# Side-chain swaps in a minibinder against a Bacillus manliponensis helicase

The target, a helicase from Bacillus manliponensis or possibly one domain of it: MENDFTSYASLDLVEHFDFVTIDLQRKFFVVHIVEVKTDKILLKVFINYDEDDVRIEGDTAHYETMDIACLIESLKVTAKLCIENDLCNDEELETFLRS

The starting minibinder, 91 residues long: NNKEKEEKSLKILRKIADYIGVEVEILFLMQMKAKKIKEFAKEIEEMAEKYDLSEEHKQVLYNLAEQLKELAEKPKHRVKLKVKKLKPPNQ

Predicted starting complex, target first:
Amino acid sequence: MENDFTSYASLDLVEHFDFVTIDLQRKFFVVHIVEVKTDKILLKVFINYDEDDVRIEGDTAHYETMDIACLIESLKVTAKLCIENDLCNDEELETFLRS
Amino acid sequence: NNKEKEEKSLKILRKIADYIGVEVEILFLMQMKAKKIKEFAKEIEEMAEKYDLSEEHKQVLYNLAEQLKELAEKPKHRVKLKVKKLKPPNQ
Repeated sequence: MENDFTSYASLDLVEHFDFVTIDLQRKFFVVHIVEVKTDKILLKVFINYDEDDVRIEGDTAHYETMDIACLIESLKVTAKLCIENDLCNDEELETFLRS
Repeated sequence: NNKEKEEKSLKILRKIADYIGVEVEILFLMQMKAKKIKEFAKEIEEMAEKYDLSEEHKQVLYNLAEQLKELAEKPKHRVKLKVKKLKPPNQ
């Protein structure tokens, strides 16, 4: 094998998460999962943090089960950050994460 | 603590290597502050110089570190890591 193959690693943005509702009194969150390439809302995720209750609206048939589980865990971690740091809206969350 | 940082860096490299050949989604970047993402990128650069790697492999790690620094400006994203396998030497 005289041909060298190049190795690469790339980080592709696939979806962005809009925390459209952050209600710290109820610890209730609504997150839109938006496809980067199309700006279409793929999923709407509703979190009642204290009840450990997560509801999802949208077509999940195209997601692997592990992808959904990882998504849910990531959103719960982010909700916890909002609670712990009194982040009341999407802009405050983004500012916090950028700092 | 240099030993603790080295162990953490090796874990990160091993996670990347363990996902070789498949698309790997890195959701942990969603909750990381930009400062931590930049620190992670610097750790990857340090690992690129620490190990006896080919120049090609070093460039892969440096390119990944640069992409991570760019991601620090785009929180709240699901990110897909693609790693192309290295071809074995001619046998």

The site centers on target residues A9 to F17, which pair backbone to backbone with a strand of the binder and its adjoining loop. The binder's third helix covers target L11, while other parts reach the target helices that carry D67 to T78 and D90 to R98.

All structures and binding outcomes here come from computation, and none is measured. Each candidate makes one swap in the working design, meaning the best design so far.

## The loops flanking the binder's strand

What happens with K76W, in the loop just before the binder's strand?

Predicted affinity falls sharply. Binder K76 forms salt bridges with target D90 and E94, lies against L93 and L97, and shares a backbone hydrogen bond with F17. Tryptophan is bulky and uncharged, so it probably suits this acidic spot poorly, though the resulting complex is too uncertain for its contacts to be read. Lysine stays.

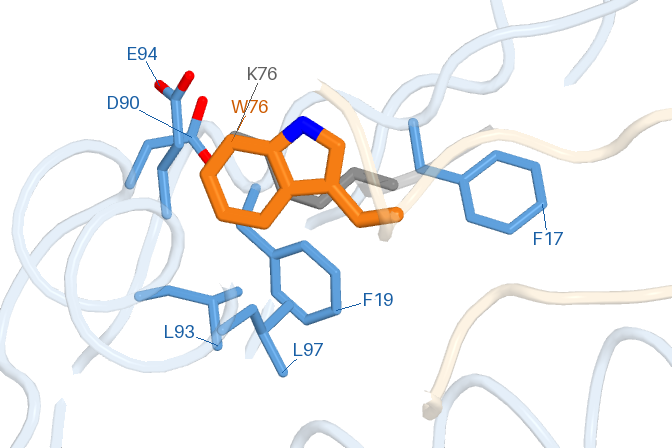
K76W, with the old side chain in gray, the new one in orange, and target F17, F19, D90, L93, E94 and L97 in blue. Each close-up shows one of several predicted models, with close polar atoms joined by dashes; some don't hold up in repeat predictions, and the text doesn't count them.

Does K87L, in the loop after the strand, make a difference?

The swap is computed to be about neutral and is not kept. The lysine rests on target F5, whereas leucine only grazes that ring, so the more hydrophobic side chain brings no extra packing.

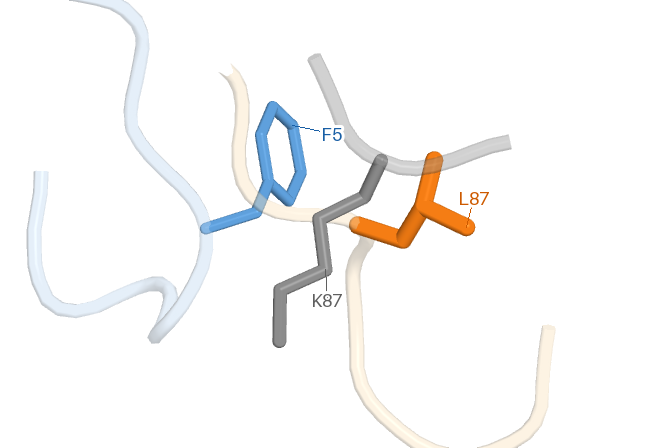
K87L beside target F5.

## The binder's helices and tail

How does L27Q fare in the binder's first helix?

Predicted affinity holds about level. L27 touches target C70, and the polar glutamine finds no lasting partner, which suggests that this hydrophobic contact contributes little. The working design keeps leucine.

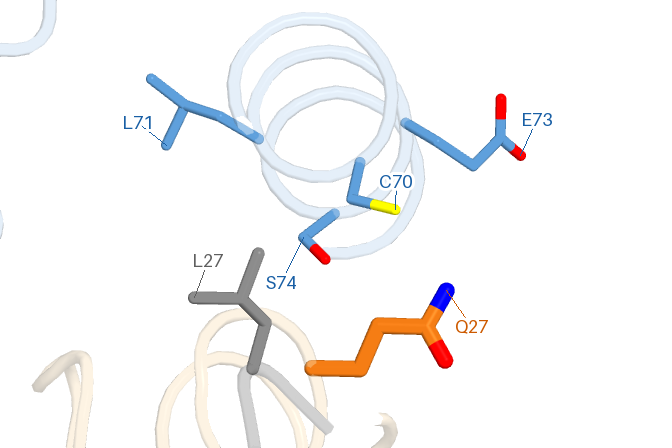
L27Q with target C70, L71, E73 and S74.

What does V60L do in the third helix?

It leaves the predicted stability of the complex much the same. Valine meets target S7, and the longer leucine reaches A9 as well. Elsewhere binder P88 picks up target D4, while binder L27 and K80 let go of target C70 and V14. These changes may cancel, and the swap is set aside.

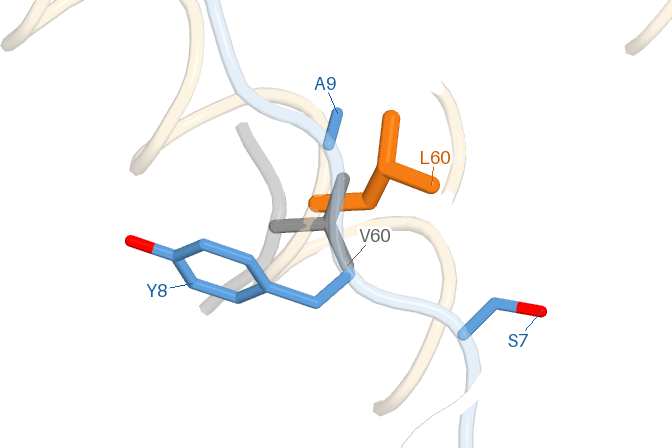
V60L near target S7, Y8 and A9.

And K87P, in the binder's tail?

This candidate is computed to be neither favorable nor unfavorable. Proline gives up the lysine's contact with target F5 and makes no consistent one of its own. Since lysine, leucine and proline fare alike, position 87 seems to matter little. The starting sequence remains the working design.

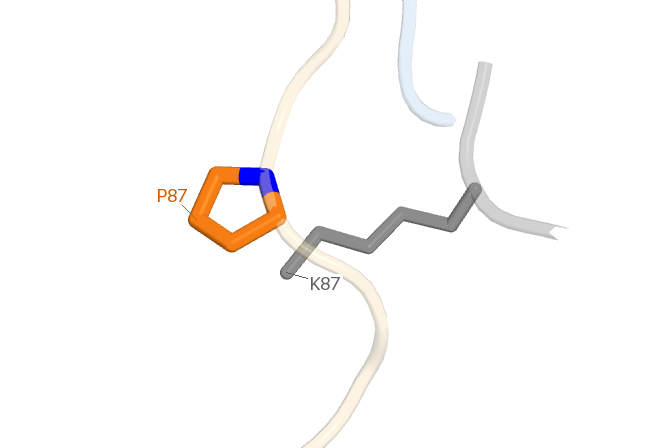
K87P, with the old binder overlaid on the new pose and no target residue near enough to draw.

What comes of L29M, toward the end of the first helix?

The swap is predicted to stabilize the complex greatly. Leucine has no persistent contact with the target, but methionine settles against target L71 and S74, and its backbone hydrogen-bonds to S74. A flexible, unbranched side chain plausibly fits this helix surface where a forked one cannot.

Other contacts shift too. Binder V24 gains target L11, binder K76 packs against target F17, and binder E25 no longer sits near the like-charged target D67, although the hydrogen bond from binder Q67 to target A9 is lost. L29M enters the working design.

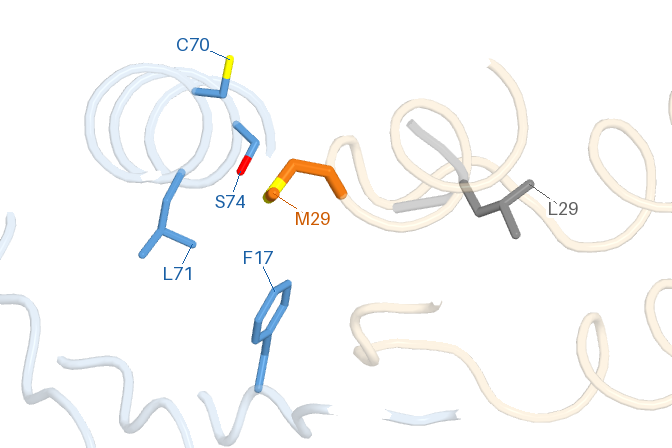
L29M with target F17, C70, L71 and S74, the old binder superimposed on the new pose.

## The binder's loops and third helix

What is the effect of K33P, in the loop between the first two helices?

It is computed to be strongly unfavorable and is dropped. K33 lies across target F96 and L97, probably using the hydrocarbon part of its side chain, while proline only brushes L97. The hydrogen bond from binder M29 to target S74 also disappears, as does the packing of binder M30 there. Proline's rigid ring may reshape the loop and disturb the preceding helix.

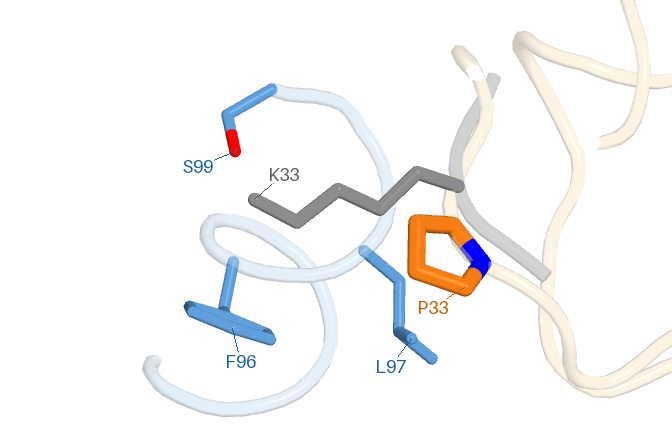
K33P alongside target F96, L97 and S99.

How about L86M, in the tail?

Predicted affinity hardly moves. Leucine sits against target Y8, and methionine makes only glancing contact with S7 and Y8. Close packing by this side chain appears dispensable, and L86 stays.

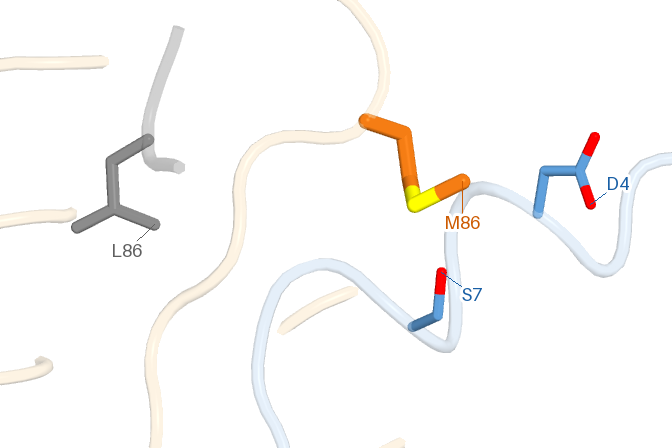
L86M near target D4 and S7, with the old binder overlaid on the new pose.

Where does L64Y, in the third helix, lead?

Predicted affinity falls. Leucine fits against target A9 and S10, and tyrosine retains only A9 of that pair. Binder K76 also loses a hydrogen bond to the backbone of target D90, though binder Q31 gains one to target T78. The large ring with its polar tip may be awkward so close to the target's strand, and the swap is not taken.

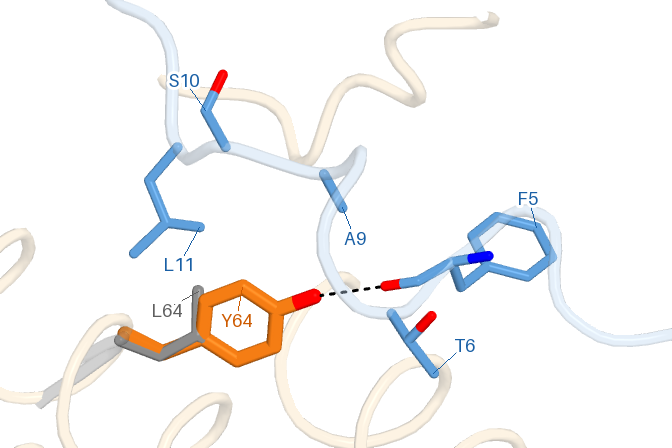
L64Y among target F5, T6, A9, S10 and L11.

What follows from Q31M, in the loop just past the first helix?

The swap is computed to be favorable. Glutamine already lies among target F17, T78 and L97, and methionine keeps those neighbors while adding F19. This pocket is mostly nonpolar, so a thioether likely suits it better than an amide that needs hydrogen-bond partners. The working design now carries Q31M along with L29M.

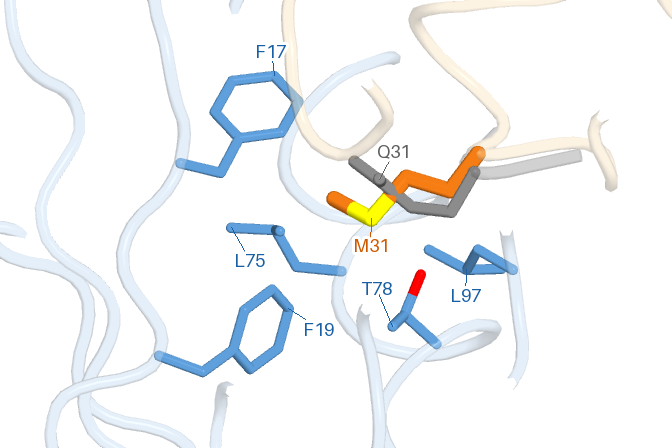
Q31M with target F17, F19, L75, T78 and L97.

## The paired strands and the turn between the first two helices

How does the complex respond to K80W, in the binder's strand?

The swap is predicted to destabilize it severely. The backbone hydrogen bond to target D12 survives, but tryptophan loses the lysine's packing against V14. Farther off, binder M29 loses its hydrogen bond to target S74 and binder E56 its bond to target Y8, despite new contacts such as binder F28 on target L11. The bulky ring may shift how the whole binder sits. K80 is retained.

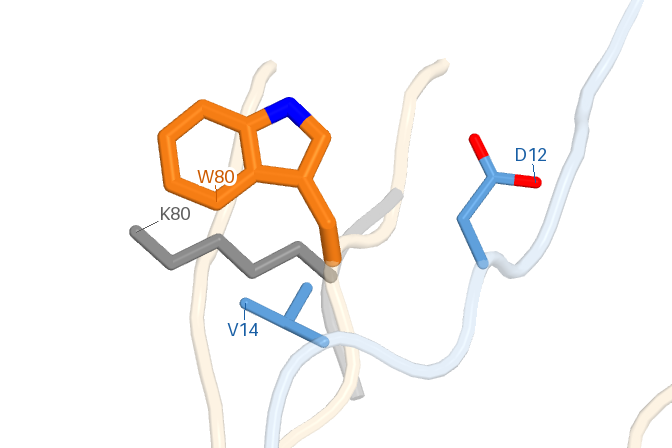
K80W opposite target D12 and V14.

What does M30I bring to the end of the first helix?

Predicted affinity falls steeply, so methionine remains. M30 leans on target S74, whereas isoleucine has no stable contact with the target. Binder E56 and Q59 also part from target Y8 and F5, respectively. Isoleucine branches right beside the backbone, which may sit badly in this helical turn and alter the binder's placement.

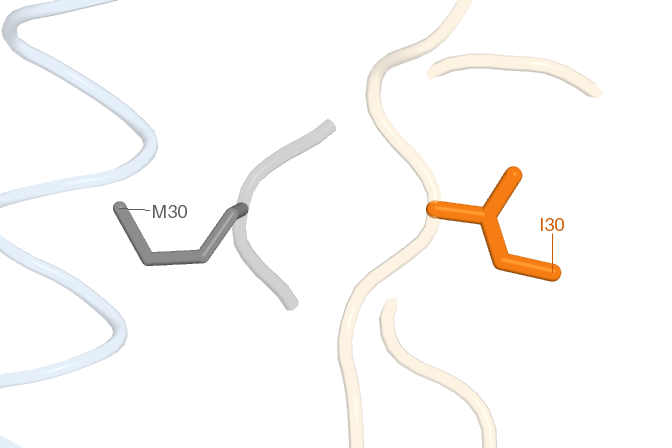
M30I, with the old binder superimposed on the new pose and no target residue within drawing range.

Does L81Q, in the strand, change anything?

It is predicted to destabilize the complex and is left out. Both side chains touch target L11, but glutamine puts a polar amide where binder V24, L68, L71 and V79 also gather around that leucine, which probably weakens a hydrophobic cluster. Binder E56 and Q59 again lose target Y8 and F5, while binder L86 gains Y8.

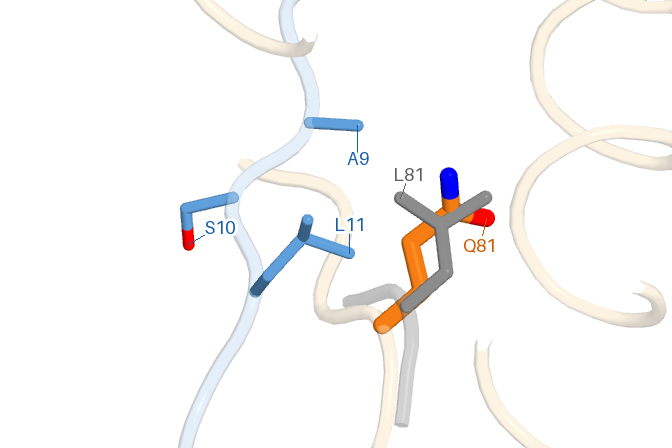
L81Q next to target A9, S10 and L11.

What does K33P do now that its loop contains M31?

The result is again computed to be highly unfavorable. Packing against target F96 and L97 dwindles to a faint touch on L97, and target S74 once more loses its hydrogen bond with binder M29 and its contact with binder M30. The repeat suggests that proline is a poor fit whether position 31 is glutamine or methionine. Lysine stays.

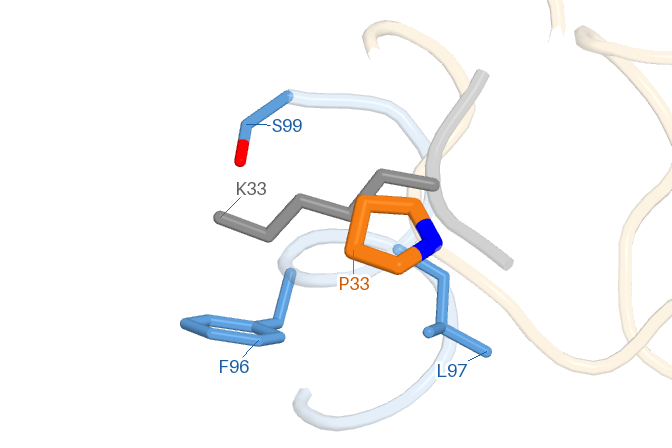
K33P with target F96, L97 and S99.

How does M30Q play out in the first helix?

Predicted affinity is essentially unchanged, and the swap is not adopted. Glutamine only skims target S74, where methionine packs, yet this costs little. The large penalty for isoleucine therefore more likely reflects its branched shape than the loss of that contact.

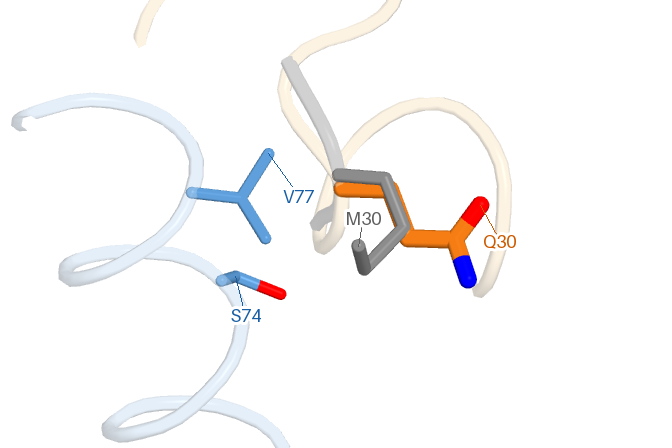
M30Q beside target S74 and V77.

What about A34D, at the start of the second helix?

This candidate is predicted to destabilize the complex greatly and is discarded. Alanine makes a backbone hydrogen bond with target L97 and nestles against R98, and aspartate holds neither. An acid might seem a natural partner for arginine, but no salt bridge appears. The close backbone approach probably leaves little room for a larger, charged group.

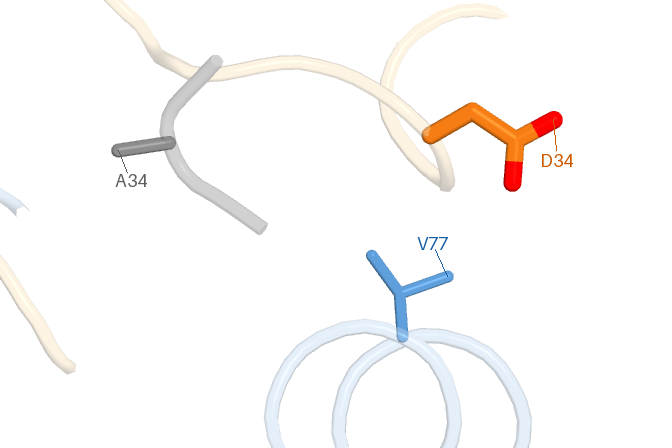
A34D with target V77, the old binder overlaid on the new pose.

## The interface as a whole

The best design overall carries L29M and Q31M, and its predicted affinity is far above that of the start, with a confidently modelled interface.

Its sequence: NNKEKEEKSLKILRKIADYIGVEVEILFMMMMKAKKIKEFAKEIEEMAEKYDLSEEHKQVLYNLAEQLKELAEKPKHRVKLKVKKLKPPNQ

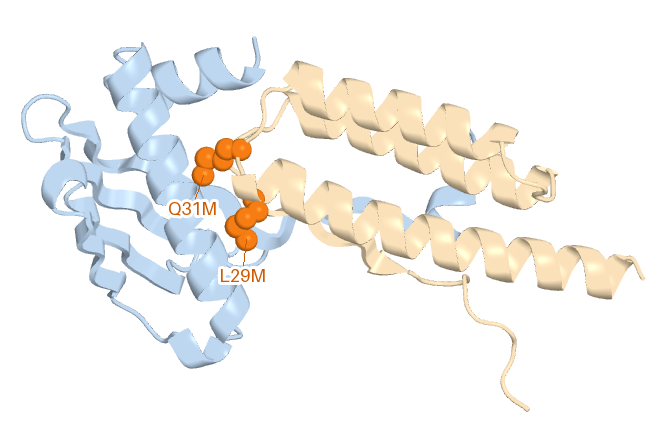
The final complex, with the target in pale blue, the binder in pale orange, and side chains that differ from the start as orange spheres.

What does this target want from a binder?

The predictions favor backbone pairing along target Y8 to F17, with nonpolar side chains such as binder L64 and L81 around target L11. They also favor positive charges facing the acidic patches: binder K76 pairs with target D90 and E94, and binder R78, which no candidate changes, with target E15 and D67.

Against the target's helices, the predictions favor flexible hydrophobic side chains, with binder M29 on target L71 and binder M31 among target F17, F19, T78 and L97. Nearby on the binder, they prefer an unbranched residue at 30, lysine over proline at 33, and a small alanine at 34.

The swaps they argue against are bulky aromatics at binder positions 64, 76 and 80, isoleucine at 30, proline at 33, aspartate at 34 and glutamine at 81. Binder positions 27, 60, 86 and 87 tolerate the swaps tried, with no clear predicted gain.